Nanobody substitutions against Barstar

The target is Barstar, the RNase (Barnase) inhibitor, from Zymobacter palmae.

Target sequence: MSIAIIEGKAIEKEKDVYVQVASQIDFGVGYGYNYHAFLDRLGYDLERPIHIVWKDHAVSKDVLGRDFDRLVDLMEQIKRDDERFCPEGERFTFSLE

Starting nanobody, numbered sequentially along the chain: QVQLVESGGGVVQAGGSLRLSCAASGSIDSIKRMAWYRQAPGNVRRLVAAIRVKNGVTNYEDSVRGRFTISRDNAENTVSLQMNSLKPEDTAIYYCNVAYYDYDTGLITESWGQGTQVTVSS

All structures and binding outcomes here are computed predictions, and none has been measured in an experiment.

Problem. How does the starting design respond to R33→E in CDR1 together with Y101→V in CDR3?

Solution. Predicted affinity falls sharply. Binder R33 forms a salt bridge with target D81 and rests against F85, while binder Y101 lies against target H36 and L39. The variant cannot be placed reliably on the target. Glutamate may repel D81 and valine may be too short, but their effects cannot be separated.

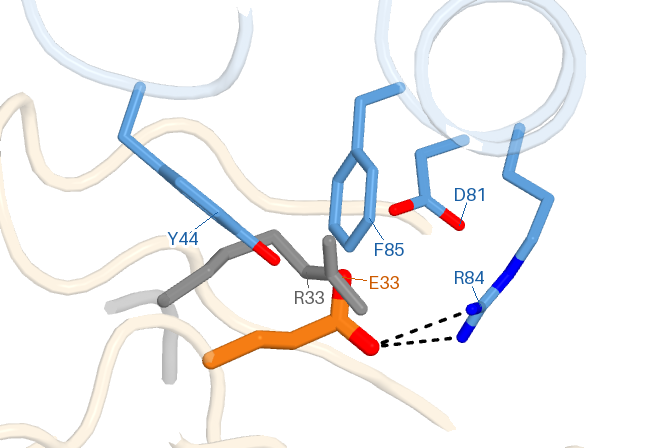
R33→E beside target Y44, D81, R84 and F85, with the old side chain gray, the new one orange and target residues blue. Each close-up shows one of several predicted models, with close polar atoms joined by dashes; some don't hold up in repeat predictions, and the text doesn't count them.

Problem. What does R33→A do on its own?

Solution. The variant is predicted to bind more weakly than the start, and its placement is uncertain. Alanine brings no opposing charge, so the loss suggests that arginine itself contributes, through its charge near target D81 or its long reach along F85.

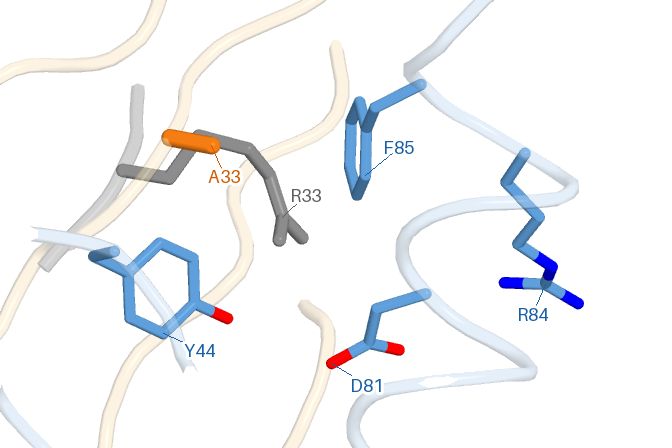
R33→A with target Y44, D81, R84 and F85.

Problem. How do Y101→F and I108→N, both in CDR3, fare together?

Solution. They come out far behind in the prediction, with no dependable bound structure. Binder I108 sits against target L39, Y44 and Q77, a largely nonpolar patch that polar asparagine may suit poorly. Position 101 also loses its hydroxyl, so neither substitution can take the blame alone.

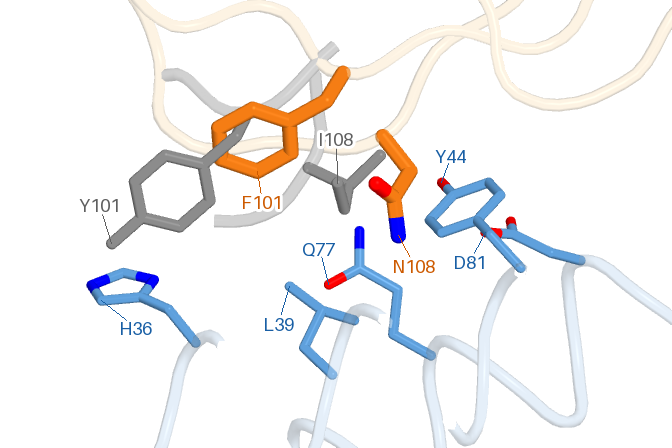
I108→N and Y101→F with target H36, L39, Y44, Q77 and D81.

Problem. What follows from A50→L in CDR2?

Solution. The result is a large predicted loss. Binder A50 touches target F85, which framework residues Y37 and L47 also surround. The variant has no reliable placement, but a likely explanation is that leucine fills space the phenyl ring needs.

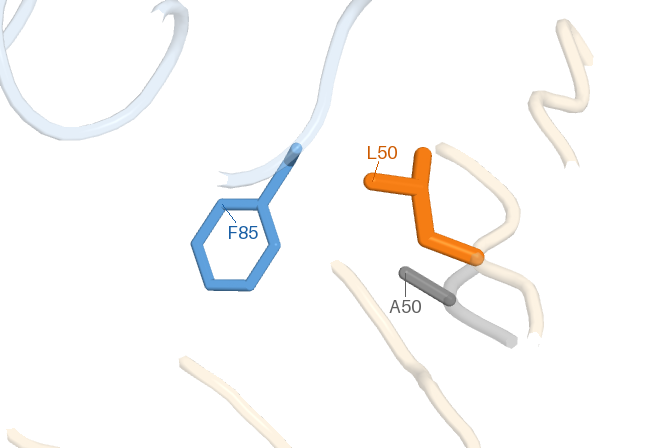
A50→L next to target F85.

Problem. What happens with N59→T in CDR2 plus A99→I in CDR3?

Solution. This is a much poorer predicted binder, again without a clear binding position. Binder N59 lies against target F85 and hydrogen-bonds to its backbone, while A99 only grazes target Y44. Threonine may miss that bond, or isoleucine may crowd the interface.

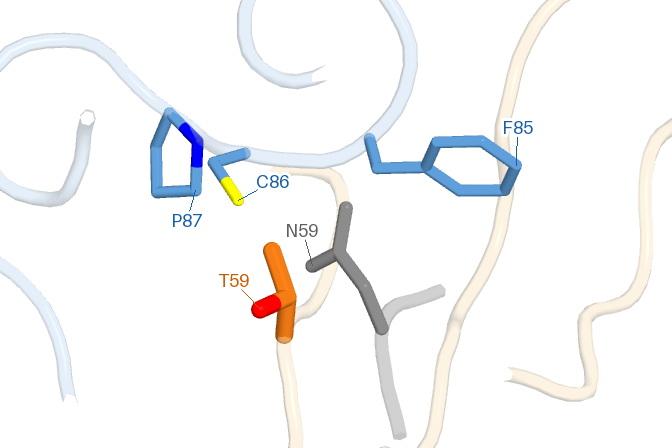
N59→T with target F85, C86 and P87.

Problem. How does R33→S fare alongside G106→K in CDR3?

Solution. Predicted affinity drops steeply, and the start remains the best design so far. Serine, like alanine, lacks the charge and length that binder R33 offers target D81 and F85. Binder G106 just brushes target Y35, and lysine there could strain the loop, though the modelled complex is too uncertain to tell.

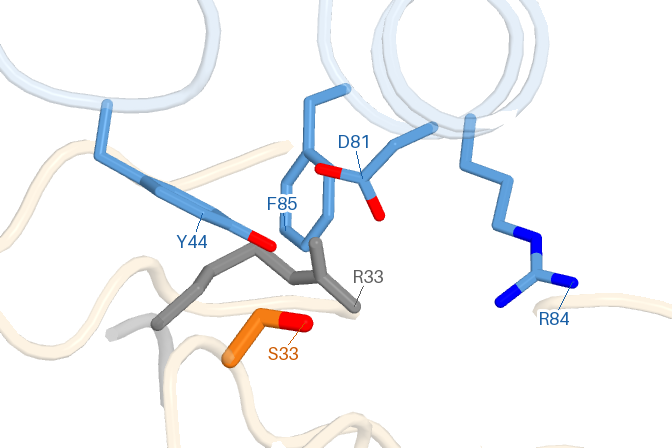
R33→S with target Y44, D81, R84 and F85.

Problem. What is the effect of R52→K with T58→I, both in CDR2?

Solution. The variant is predicted to bind far more tightly and becomes the best design so far. Lysine keeps arginine's hydrogen bond to the backbone of target G43, its salt bridge with D82 and its closeness to positively charged R48. Binder I58 lightly touches target F85 and P87, where threonine made no lasting contact.

Elsewhere, binder K32 takes over from K54 in a salt bridge with target D45, and binder N55 gains contact with target E47 and a hydrogen bond to the backbone of L46. Binder R33 loses its bridge to target D81, and binder Y37 its contact with F85. The gain may reflect this resettling and belongs to the pair.

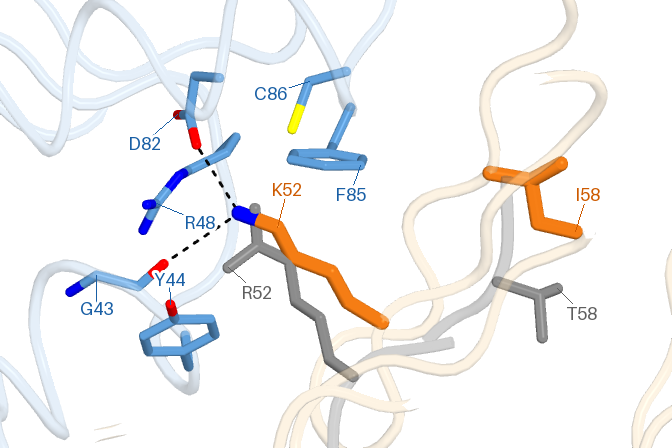
R52→K and T58→I with target G43, Y44, R48, D82, F85 and C86.

Problem. With K52 and I58 carried forward, what do I58→L and I108→V do?

Solution. The pair comes out behind in the prediction. Leucine still skims target P87 but loses the light touch on F85, while valine keeps isoleucine's contact with target Y44. Binder R33 regains its salt bridge with target D81 and binder K52 meets target C86, evidently without making up the difference.

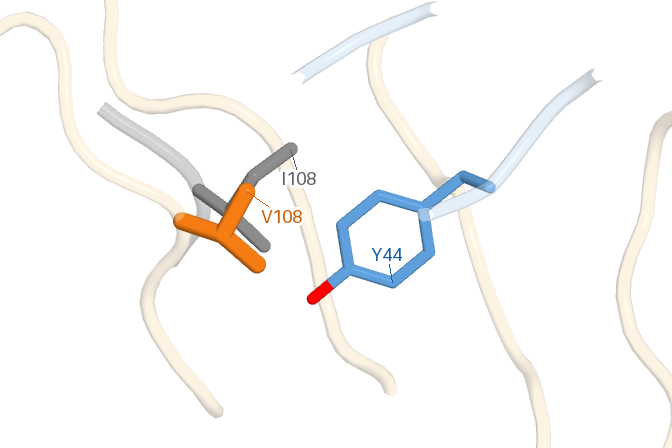
I108→V beside target Y44.

Problem. What does I58→L do alone?

Solution. Predicted affinity falls, so this substitution suffices for a loss. The touch on target F85 again disappears, although binder K52 gains contact with target C86 and binder N55 bonds to the backbone of Y44. Such faint contacts at position 58 explain little; isoleucine's branching near the backbone may instead help hold the strand in shape.

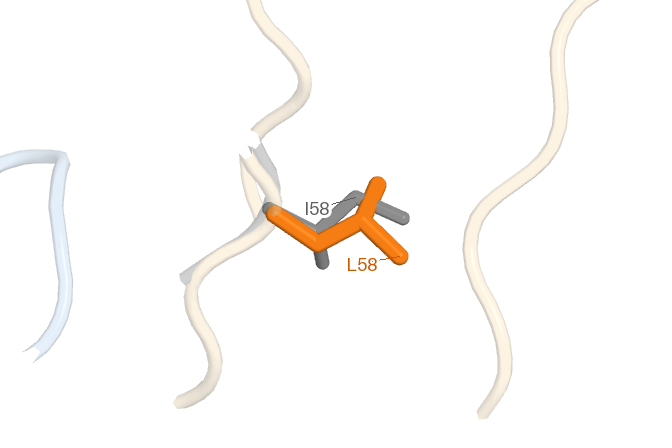
I58→L, with no target residue close enough to be drawn.

Problem. How does V57→I in CDR2 compare with the best design so far?

Solution. It is a better predicted binder and is carried forward. Binder V57 rests against target C86, and isoleucine keeps that contact while also reaching R48. The extra carbon probably covers a little more surface while preserving valine's branched shape.

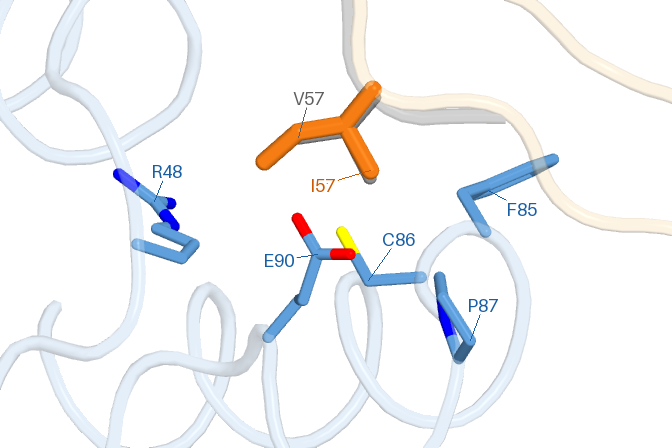
V57→I with target R48, F85, C86, P87 and E90.

Problem. What happens when K52→G is combined with I108→Y?

Solution. Predicted affinity rises, making this the best design so far. Glycine gives up lysine's bonds to target G43 and D82, but also removes a positive charge near R48. Tyrosine keeps isoleucine's contact with target Y44, extends to L39 and hydrogen-bonds to D40, which fits a nonpolar patch with an acidic edge.

Binder N55 trades contact with target E47 for a bond to the backbone of Y44. Target H36 gains contact with binder Y101 and loses a bond to the backbone of binder G106. This variant alone cannot divide the credit.

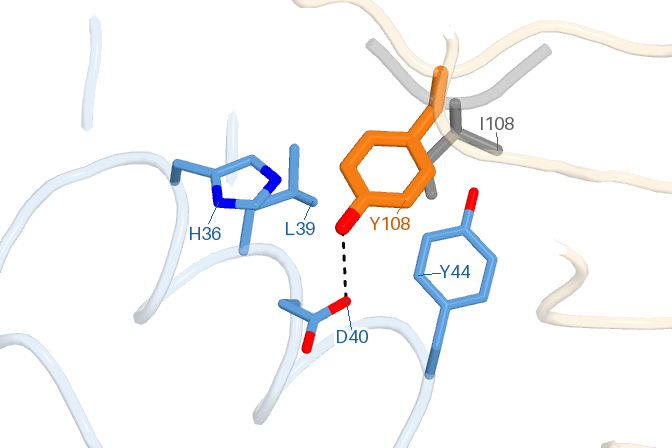
I108→Y with target H36, L39, D40 and Y44.

Problem. With G52 and Y108 in place, what does Y103→E in CDR3 do?

Solution. Predicted binding is essentially unchanged, and Y103 stays. Neither side chain makes a lasting contact with the target, which probably explains why such different chemistry is tolerated.

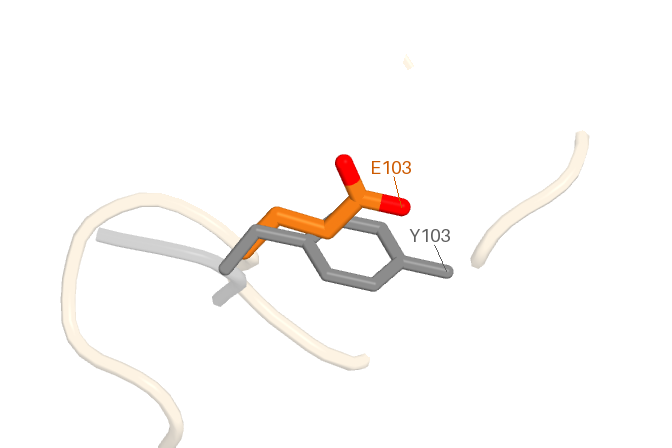
Y103→E, with no target residue near enough to show.

Problem. How does R33→I fare in the best design so far?

Solution. It brings a large predicted loss. Binder R33 now simply lies against target F85, and isoleucine keeps that contact and adds Y44, so the contacts do not explain the result. Given the earlier losses here, arginine's flexible length or its charge near an acidic surface may matter even without a steady salt bridge.

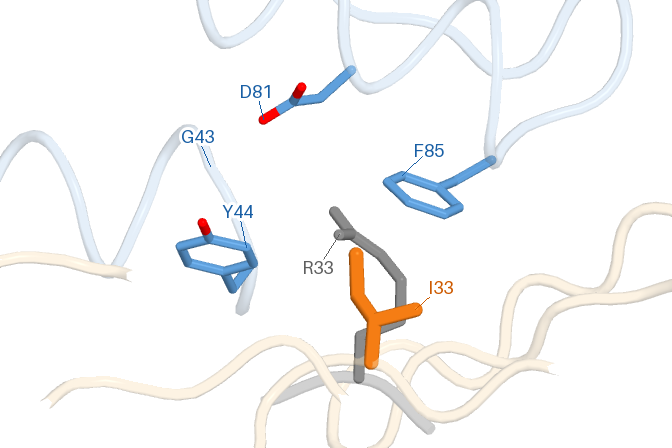
R33→I with target G43, Y44, D81 and F85.

Problem. What does the reversal G52→K do?

Solution. The variant is predicted to bind much more weakly. Lysine recovers the bond to the backbone of target G43 and the salt bridge with D82, but it again sits near R48, and binder N55 loses its bond to the backbone of target Y44. This isolates glycine as the favored residue when Y108 is present, perhaps because it avoids repulsion and lets CDR2 settle closer.

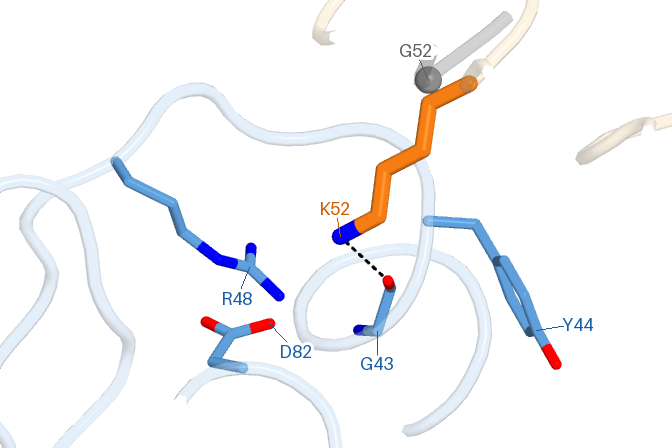
G52→K with target G43, Y44, R48 and D82.

Problem. What about G52→K together with Y103→E?

Solution. This variant comes out far behind in the prediction, and the nanobody shifts on the target. Unlike glycine, lysine contacts target G43 and Y44 and lies near R48, while position 103 remains out of contact. Binder R33 and K54 gain salt bridges with target D81 and D45, but binder K32 loses D45, N55 loses L46 and I57 loses R48. The single substitutions point to lysine as the main cause.

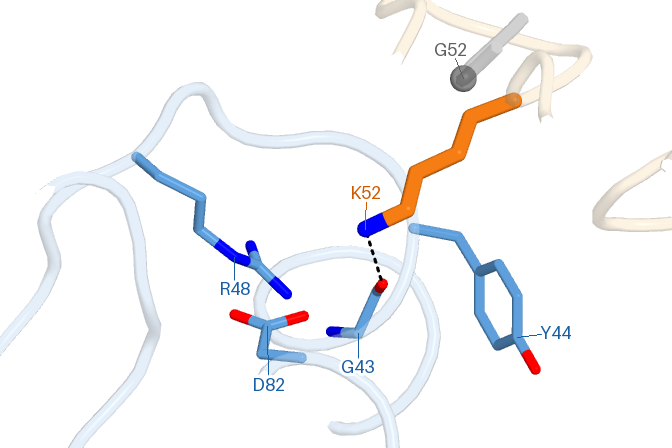
G52→K alongside target G43, Y44, R48 and D82.

Problem. How do N59→Y and A99→S fare together?

Solution. Predicted affinity falls. Binder N59 now hydrogen-bonds to the backbone of target R84 and nestles against F85, C86 and P87, whereas tyrosine retains only F85. Serine loses alanine's slight touch on target Y44. The larger contact loss suggests position 59, although neither substitution is tested alone.

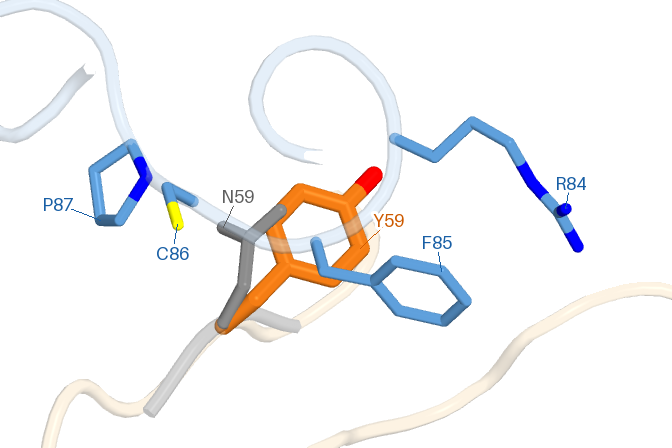
N59→Y with target R84, F85, C86 and P87.

Problem. What does Y101→F do by itself?

Solution. The prediction is about level, and Y101 stays. Phenylalanine loses tyrosine's contact with target H36, while binder Y108 gains closer contact with target D40. The hydroxyl at 101 seems dispensable here, hinting that I108→N drove the earlier paired loss, though that was in a different design.

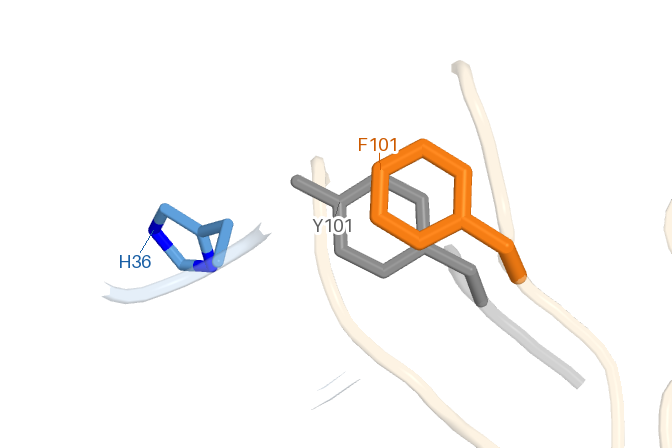
Y101→F beside target H36.

Problem. What is the effect of I57→V with Y108→L?

Solution. The pair gives a large predicted loss. Valine still contacts target R48 and C86, but leucine keeps only Y44, giving up L39 and the hydrogen bond to D40. Binder N55 loses its bond to target L46, and new contacts from binder R33 to target D81 and from Y101 to H36 and L39 do not compensate. Both substitutions may contribute, since valine also trailed isoleucine earlier.

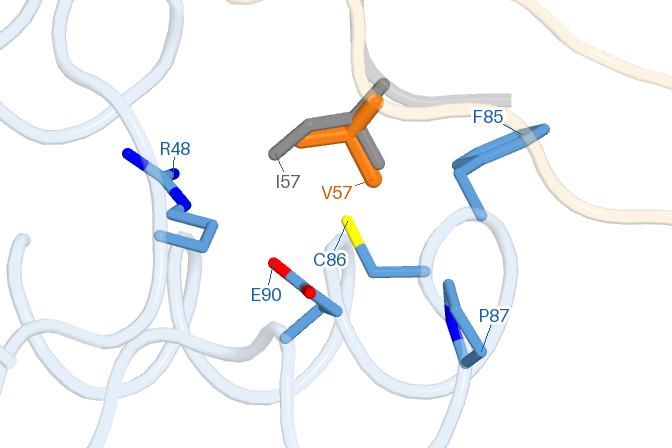
I57→V with target R48, F85, C86, P87 and E90.

The best design overall carries R52→G, V57→I, T58→I and I108→Y. It is predicted to bind far more tightly than the start, with a confidently modelled interface.

Final sequence: QVQLVESGGGVVQAGGSLRLSCAASGSIDSIKRMAWYRQAPGNVRRLVAAIGVKNGIINYEDSVRGRFTISRDNAENTVSLQMNSLKPEDTAIYYCNVAYYDYDTGLYTESWGQGTQVTVSS

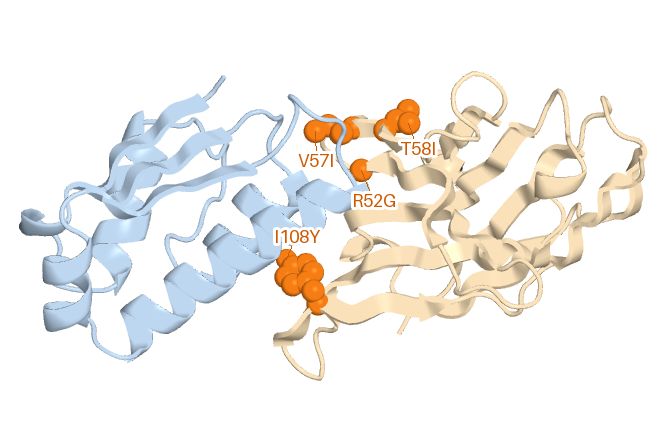
The whole final complex, with the target pale blue, the binder pale orange and side chains that differ from the start as orange spheres.

The predictions favor a binder that surrounds target F85 without crowding it: arginine at binder position 33, leucine at 47, small alanine at 50 and asparagine at 59, which also bonds to the backbone of target R84. Isoleucine is favored at 57, against target R48 and C86, and at neighboring 58.

Around target Y44, the favored design uses binder K32 to pair with D40 and D45, N55 to bond to the backbone of Y44 and L46, and tyrosine at 108 to cover L39 and Y44 while bonding to D40. Glycine suits position 52 in this setting, while 101 tolerates phenylalanine and 103 glutamate.

The predictions argue against replacing R33, enlarging A50 to leucine, putting leucine at 58 or returning lysine to 52, near target R48. Less certainly, they disfavor replacing N59 or Y108. An added salt bridge is no guarantee of a predicted gain, since several poorer variants form one.